# Fitting an antibody to a VOC family protein

How can an antibody hold a surface that mixes acidic side chains, exposed backbone and hydrophobic patches? Polar groups need hydrogen-bond partners to replace the water they lose, while nonpolar patches need a matching shape. The target posing this problem is a VOC family protein from Micrococcales. All structures and outcomes here are computed, and none has been checked at the bench.

Target sequence: MRLGMITLDTLDPAPVAAWWAELLGGALNDVGGTGEFLVLSGAIPGINLGFAKVPDPTPGKNLIHLDFDLEAGEEREALLNSVRAAGAEHQAHHEFPGIQWDVFTDPFGTVFCIGDAHD

Starting antibody Fv: VH: QVQLVQSGAEVKKPGASVKVSCKASGYTSTNLQIHWVRQAPGQGLEWMGRISLTMGVAKYAPRLQDRVTMTRDTSTSTVYMELSSLRSEDTAVYYCARWDDADGDDYWGQGTTVTVSS VL: DVVMTQSPLSLPVTLGQPASISCKSSQSLVNNQGFTFLHWFQQRPGQSPRRLIYKVSKRDSGVPDRFSGSGSGTDFTLKISRVEAEDVGVYYCMQLLGGLYTFGQGTRLEIK

Modelled complex:
């Protein structure tokens, strides 16, 4: 088996999915046409990002978070500034020999990271 | 009704840069990705990259990523494509476009001719 | 790197007759949810491109029903059931995979 999708639970999929589609690109598909399950496809190679309506999303920091890296040719400070301007909150910067990342919370409470380009 | 209006034709020398603008109007969606596509004389279409008008995040075609920069100005609803270190093979018509990969939206600018010659 | 290969590159057609254009991808375009982002564009002489078909088989608004798309995996087809004079132009397939877009090289449709 292979990993096909990572799903974010939310009270309201539409605004959450739209925010991530703006960041990552790709296409949002409304599965079943009810707005209760949206799938972002074509943005992350080999993986879909899902947004599922649930009555009681887990409160607090997510147990699993997404770690993104810069693409070749992306300017780090410009990307971080765009992400802040879009309403994400910068939480921390971490740096170790040969590796760094910045921790953000999206406007809806999901924690994610942005690291350096590899290779 | 969505409209994309581009800046006028440009003539440049090799080694220079060109910056083409694309003004968007008439949209109601908050998710607005603007693509840049070019076409050299007698050639096919080449995707150059896209930028979010509302967020300013861009993604570039790997062949062009070291020479292309896309930016936006939300106050004027305008995106820009800048191509540096111009070569004669960059002579082309440059289009901005908006399409939705999941829905029936499709809008194109009128095209901007860029000529690179000595 | 996805390569999109169209055939034929030149397609002379008699008015009122059907036309068929092939597009082949170097990689399968079906994602894990069964969606396929394969689109068809038309460029008439001297005009900007416009999209005709999205997601393999769905017509864009205002596109005549004589245009249809089909296919799956790596093999896709655009068909015109009855070619009209206004259909002269170049046709491109395009795909979205991994946040990147790739056009086919184009097929020139001409009236003989």
């Amino acid at each position: 088996m292979r990993l096909g999708m990572i799903t974010l639970d939310t009270l309201d999929p539409a605004p959450v999915a739209a925010w991530w589609a703006e960041l990552l690109g790709g296409a949002l598909n409304d599965v079943g046409g009810t707005g209760e399950f949206l799938v972002l496809s074509g943005a992350i190679p080999g993986i879909n990002l899902g947004f599922a309506k649930v009555p009681d999303p887990t409160p607090g920091k997510n147990l699993i978070h997404l770690d993104f890296d810069l693409e070749a040719g992306e300017e780090r400070e410009a990307l971080l500034n765009s992400v802040r301007a879009a309403g994400a909150e910068h939480q921390a910067h971490h740096e170790f020999p040969g590796i760094q990342w910045d921790v953000f919370t999206d406007p809806f409470g999901t924690v994610f990271c942005i690291g350096d380009a590899h290779d | 009704q969505v409209q994309l209006v581009q800046s006028g034709a440009e003539v440049k020398k090799p080694g220079a840069s060109v910056k083409v603008s694309c003004k968007a109007s008439g949209y109601t969606s908050t998710n607005l990705q603007i693509h840049w596509v070019r076409q050299a004389p007698g050639q096919g279409l080449e995707w150059m990259g896209r930028i979010s008008l509302t967020m300013g995040v861009a993604k570039y075609a790997p062949r062009l990523q070291d020479r292309v920069t896309m930016t936006r100005d939300t106050s004027t609803s305008t995106v820009y494509m800048e191509l540096s270190s111009l070569r004669s093979e960059d002579t082309a018509v440059y289009y901005c476009a908006r399409w939705d990969d999941a829905d029936g939206d499709d809008y194109w600018g009128q095209g901007t001719t860029v000529t690179v010659s000595s | 790197d996805v390569v999109m290969t169209q055939s034929p590159l030149s397609l002379p057609v008699t008015l009122g007759q059907p036309a068929s254009i092939s597009c082949k991808s170097s990689q399968s375009l079906v994602n894990n949810q069964g969606f396929t982002f394969l689109h068809w564009f038309q460029q008439r002489p001297g005009q900007s491109p416009r999209r005709l078909i999205y997601k393999v088989s769905k017509r864009d608004s205002g596109v005549p029903d004589r245009f249809s798309g089909s296919g799956s995996g790596t093999d896709f087809t655009l068909k015109i059931s009855r070619v009209e004079a206004e259909d002269v132009g170049v046709y491109y397939c395009m795909q979205l995979l991994g946040g990147l877009y790739t056009f086919g090289q184009g097929t020139r449709l001409e009236i003989k």

Numbering is sequential along each chain. Antibody residues are marked heavy or light, and the binding loops are CDR-H1 to H3 and CDR-L1 to L3. Each mutant is made from and compared with the current lead, initially the starting antibody.

1. Problem: What follows from changing heavy threonine 30 to isoleucine, heavy arginine 50 to lysine, heavy alanine 102 to valine and light glycine 99 to isoleucine? Solution: The mutant ranks far lower and has no reliable pose. In the lead, heavy Arg50 hydrogen-bonds to the backbone of target Leu24, and light Gly99 pairs backbones with target Gly42. Lysine's shorter reach or isoleucine's bulk could disrupt these bonds, but neither is tested alone.

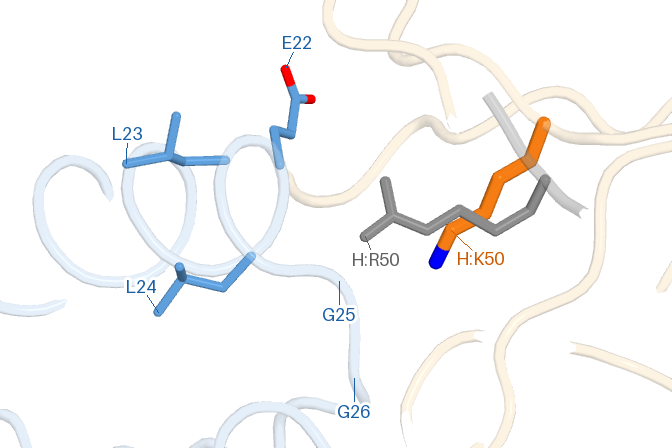
Heavy arginine 50 (gray) to lysine (orange), with target residues Glu22 through Gly26 in blue. The close-ups each come from a single predicted structure, whose polar contacts are dashed; the text follows the consensus of the predictions, so the two can differ.

2. Problem: Does changing light glycine 98 to alanine, in CDR-L3, matter? Solution: The ranking is essentially unchanged, so the lead stays. Glycine grazes target Gly42, Ala43 and Pro45. Alanine's methyl rests against that proline, apparently fitting without adding much.

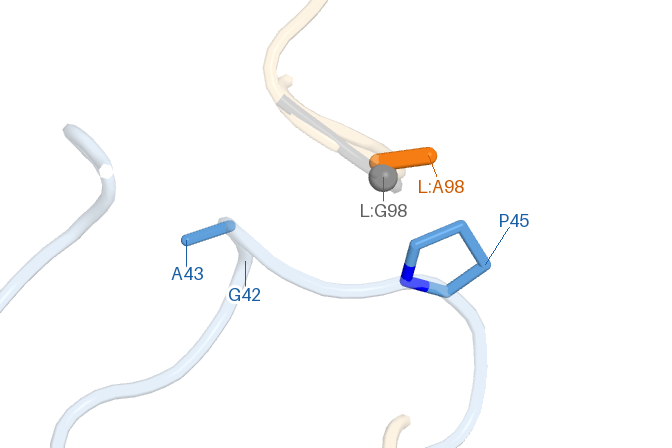
Light glycine 98 to alanine, beside target Gly42, Ala43 and Pro45.

3. Problem: How does heavy valine 57 to tyrosine fare in CDR-H2? Solution: The calculation strongly disfavors it. Valine lies against Leu79 on a target helix, whereas the mutant cannot be placed with confidence. The aromatic ring may be too large for this space.

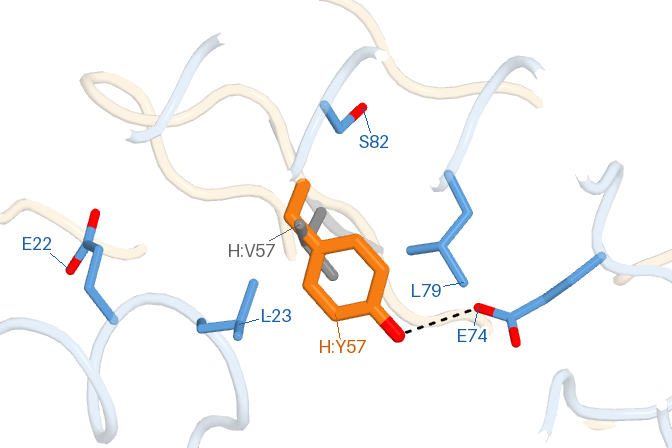
Heavy valine 57 to tyrosine, near target Leu23, Leu79 and Ser82.

4. Problem: What about heavy arginine 50 to threonine, heavy methionine 55 to leucine, light phenylalanine 35 to tyrosine and light leucine 96 to isoleucine? Solution: By the model, this mutant is far less likely to bind, and its pose is uncertain. The original residues contact target Leu24, the patch around Trp19, Asn29 and Gly42, respectively, so the harm could arise in several places.

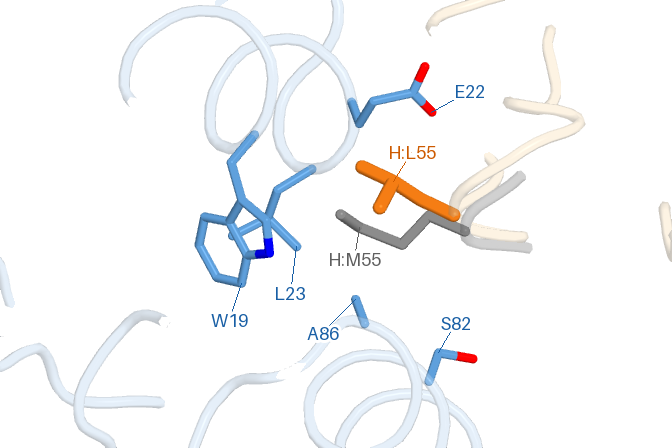
Heavy methionine 55 to leucine, overlaid on the lead's pose near target Trp19, Leu23 and Ala86.

5. Problem: What does heavy methionine 55 to leucine do alone? Solution: It ranks far lower. This CDR-H2 methionine nestles among target Trp19, Glu22, Leu23 and Ala86, where helices meet. Leucine yields no dependable pose, suggesting that the site needs a slender, flexible chain as well as hydrophobicity.

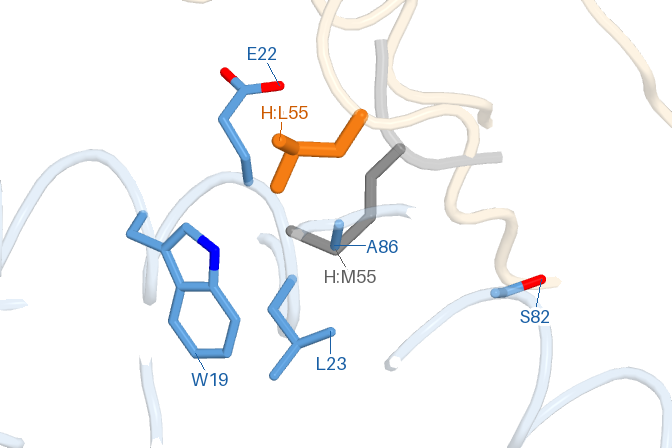
Heavy methionine 55 to leucine, among target Trp19, Glu22, Leu23 and Ala86.

6. Problem: Where does heavy threonine 30 to tyrosine, in CDR-H1, rank? Solution: It ranks lower, with no trustworthy pose. Threonine only brushes target Glu22, so the contacts do not explain the drop.

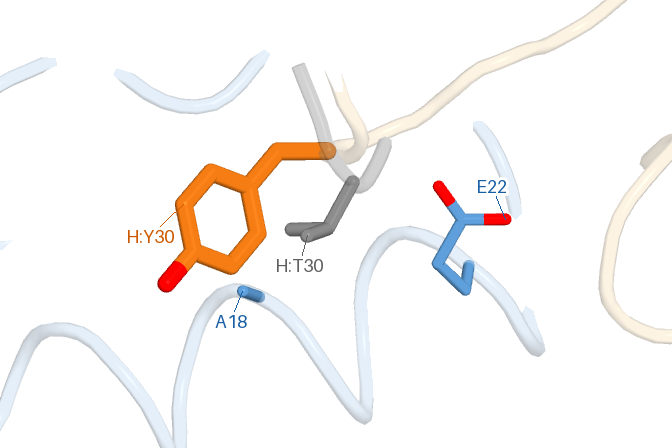
Heavy threonine 30 to tyrosine, near target Ala18 and Glu22.

7. Problem: What if the heavy chain changes asparagine 31 to proline, methionine 55 to isoleucine, valine 57 to isoleucine and alanine 102 to valine? Solution: The combination is heavily disfavored, and its placement is unresolved. Losing heavy Met55 from between the target helices is a plausible cause, though proline could also distort CDR-H1.

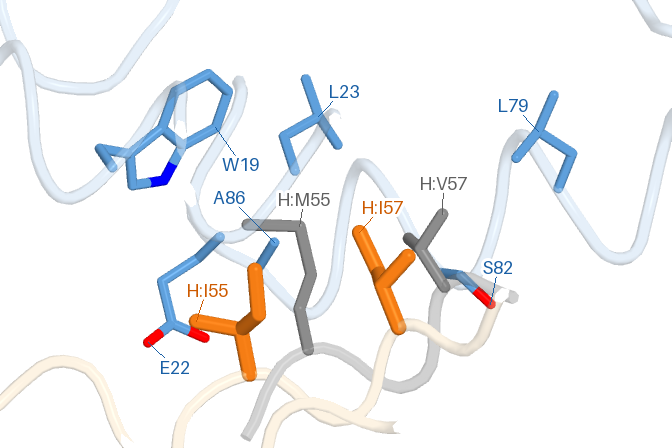
Heavy methionine 55 and valine 57, each changed to isoleucine, near target Trp19, Leu23 and Leu79.

8. Problem: How does the model judge heavy alanine 102 to leucine, in CDR-H3? Solution: It finds the mutant more likely to bind, making it the current lead. Alanine scarcely reaches the target strand, whereas leucine lies along its Leu28, Asn29 and Asp30, probably burying more surface. Contacts also shift elsewhere: light Phe35 gains target Val31, while heavy Lys59 loses its salt bridge to target Glu71.

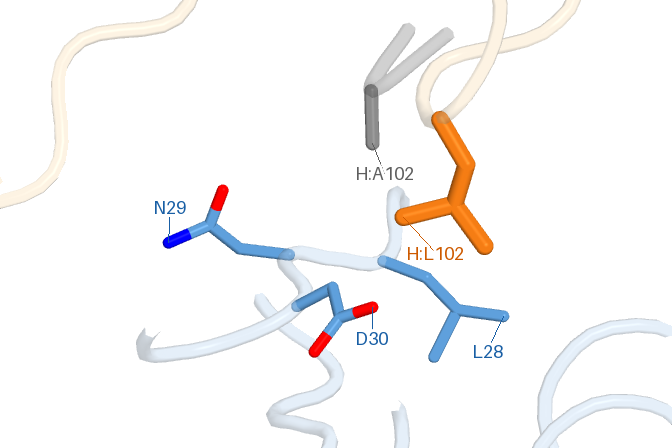
Heavy alanine 102 to leucine beside target Leu28, Asn29 and Asp30, with the old antibody overlaid on the new pose.

9. Problem: What comes of heavy glutamine 33 to methionine, heavy leucine 102 to lysine, light glutamine 33 to leucine and light lysine 55 to valine? Solution: The mutant falls far down the ranking, without a credible pose. Both glutamines and light Lys55 hydrogen-bond to target backbone, which their nonpolar replacements cannot do in the same way. That loss may contribute, as may the charge at heavy 102.

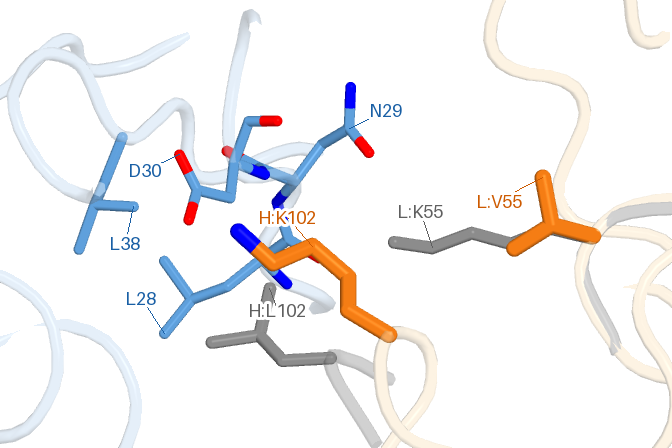
Heavy leucine 102 to lysine and light lysine 55 to valine, overlaid on the lead's pose near target Leu28, Asn29 and Asp30.

10. Problem: Does light asparagine 32 to methionine, in CDR-L1, shift the ranking? Solution: It comes out about level and is not kept. Methionine retains contact with target Arg2 and adds Gly4 but gives up a hydrogen bond to the Gly46 backbone, perhaps an even trade.

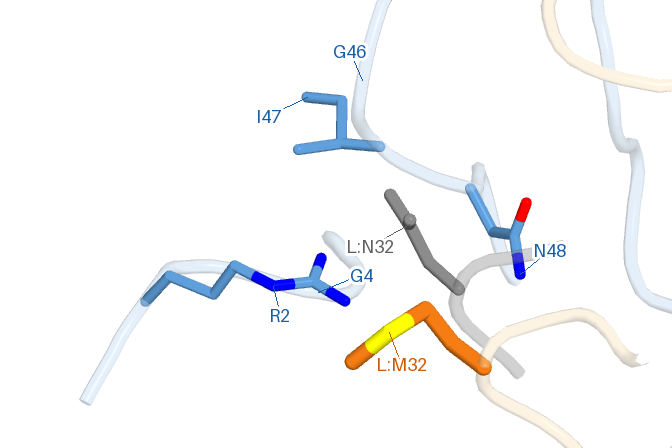
Light asparagine 32 to methionine, near target Arg2, Gly4 and Gly46.

11. Problem: What is the effect of heavy leucine 102 to tyrosine? Solution: Binding becomes far less likely, by the model. Leucine's fit along target Leu28 to Asp30 gives way to an uncertain pose. Since leucine also outranks alanine, the strand seems to suit a medium-sized aliphatic group.

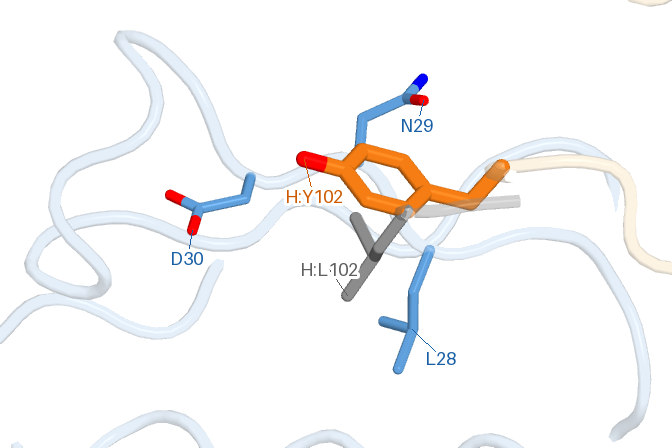
Heavy leucine 102 to tyrosine, beside target Leu28, Asn29 and Asp30.

12. Problem: How does light asparagine 31 to aspartate fare in CDR-L1? Solution: The calculation favors it, and it becomes the current lead. Aspartate keeps the hydrogen bond to target Ser41 and adds one to target Asn48. Its carboxylate is a strong acceptor of similar shape, which probably suits these donors.

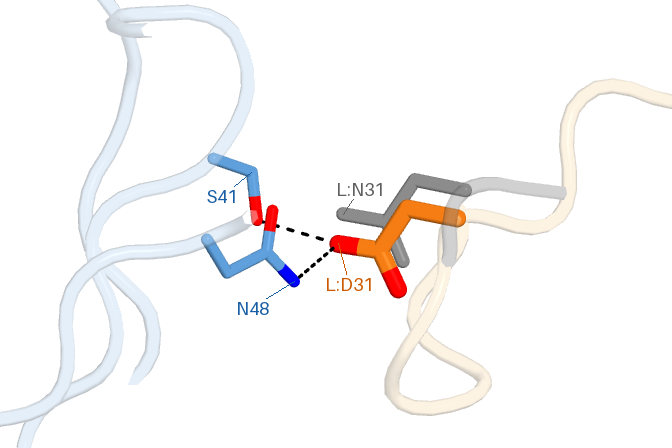
Light asparagine 31 to aspartate, beside target Ser41 and Asn48.

13. Problem: What about heavy serine 52 to asparagine, in CDR-H2? Solution: This mutant ranks far lower and cannot be reliably positioned. Serine sits against target Glu22 and hydrogen-bonds to it. Asparagine can donate hydrogen bonds too, so its larger size or different geometry is the likelier obstacle.

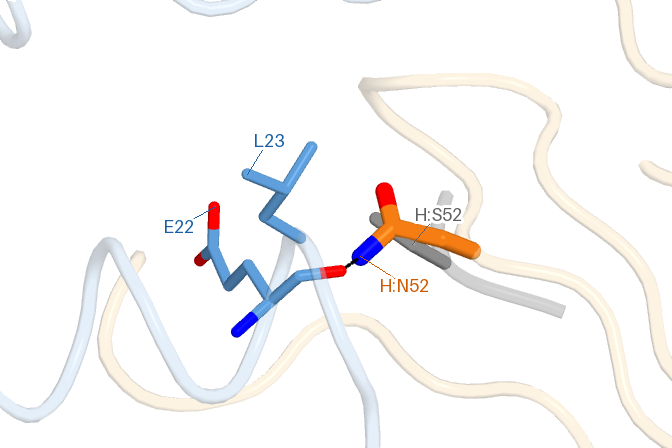
Heavy serine 52 to asparagine, near target Glu22 and Leu23.

14. Problem: With light Asp31 in place, how does heavy leucine 102 to tyrosine perform? Solution: It is again strongly disfavored. No convincing arrangement replaces leucine's contacts with target Leu28 to Asp30, consistent with the ring fitting poorly in either background.

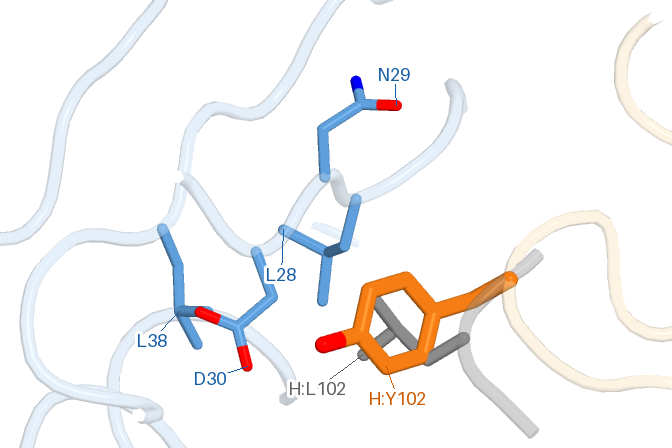
Heavy leucine 102 to tyrosine, near target Leu28, Asn29, Asp30 and Leu38.

15. Problem: What does light glutamine 33 to isoleucine do in CDR-L1? Solution: The mutant is less likely to bind, by the model. Glutamine hydrogen-bonds to the target's Gly4 backbone and touches its Met5 and Asn48. Isoleucine touches target Val39 and Asn48, which apparently does not repay the losses.

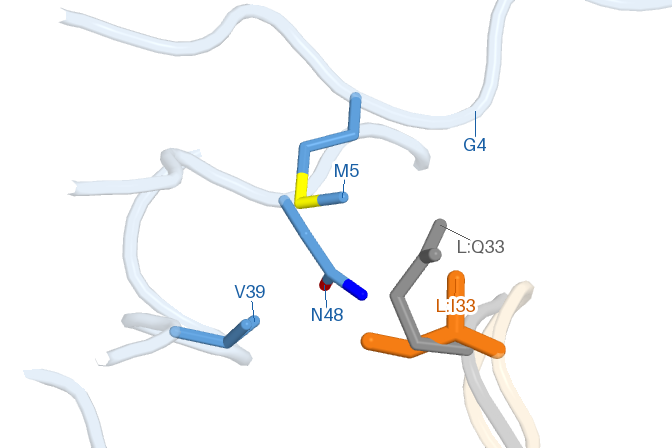
Light glutamine 33 to isoleucine, near target Gly4, Met5, Val39 and Asn48.

16. Problem: What follows from heavy asparagine 31 to valine, heavy valine 57 to isoleucine, light glutamine 33 to phenylalanine and light phenylalanine 37 to asparagine? Solution: The mutant ranks higher and becomes the current lead. Where their predecessors made only glancing contact, heavy Val31 meets target Ala18 and Ala21, and heavy Ile57 meets target Leu23, Leu79 and Ser82. Light Phe33 gives up the bond to target Gly4 but lies against target Met5 and Phe37. Light Asn37 trades packing along target Ala27 to Asn29 for a hydrogen bond to target Ser41. Better nonpolar fit may contribute, but no single change can take the credit.

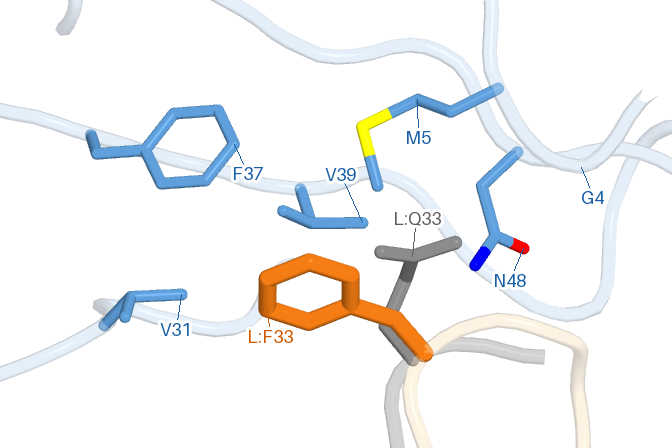
Light glutamine 33 to phenylalanine, near target Gly4, Met5 and Phe37.

17. Problem: Where does light leucine 96 to serine, in CDR-L3, rank? Solution: It ranks far lower and is dropped. Leucine covers target Gly26 and Gly42, while the small, polar serine holds no lasting contact. Although some bonds form elsewhere, heavy Gln33 and Arg50 lose theirs to target Glu22 and Leu24, suggesting that leucine helps seat both chains.

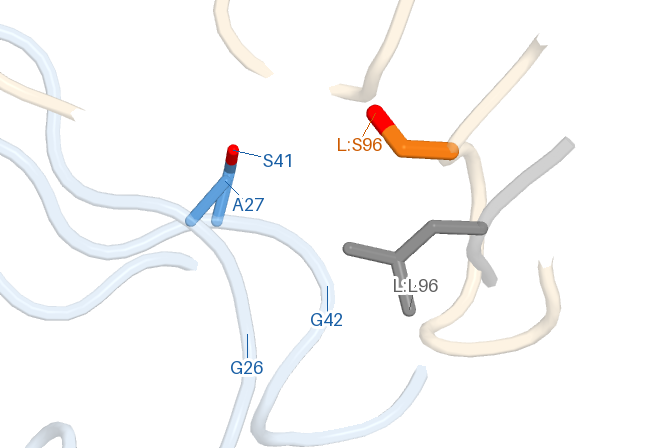
Light leucine 96 to serine, near target Gly26 and Gly42.

The best design is mutant 16, which carries heavy Val31, Ile57 and Leu102 with light Asp31, Phe33 and Asn37. It ranks far higher than the start, and its predicted interface is moderately confident.

Final sequence: VH: QVQLVQSGAEVKKPGASVKVSCKASGYTSTVLQIHWVRQAPGQGLEWMGRISLTMGIAKYAPRLQDRVTMTRDTSTSTVYMELSSLRSEDTAVYYCARWDDLDGDDYWGQGTTVTVSS VL: DVVMTQSPLSLPVTLGQPASISCKSSQSLVDNFGFTNLHWFQQRPGQSPRRLIYKVSKRDSGVPDRFSGSGSGTDFTLKISRVEAEDVGVYYCMQLLGGLYTFGQGTRLEIK

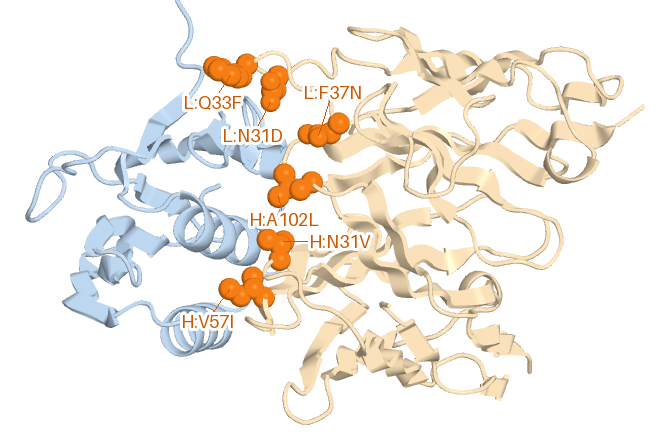
The final complex, with the target pale blue, the antibody pale orange and side chains that differ from the start as orange spheres.

For this target, the predictions favor polar partners around its Glu22, supplied by heavy Gln33, Ser52 and Thr54. Basic heavy Arg50 and Lys59 address the target's Leu24 backbone and Glu71. Light Asp31, Asn37 and Lys55 hydrogen-bond to target strands, while light Gly98 and Gly99 pair backbones with target Gly42.

They also favor nonpolar side chains of particular shapes: flexible heavy Met55 and aliphatic heavy Val31 and Ile57 against the helices, heavy Leu102 along the strand, light Leu96 over the glycines, and aromatic light Phe33 beside target Met5. Mutant 16's changes are supported only as a group. The predictions argue against tyrosine at heavy 30, 57 or 102, leucine at heavy 55, asparagine at heavy 52, isoleucine at light 33 and serine at light 96.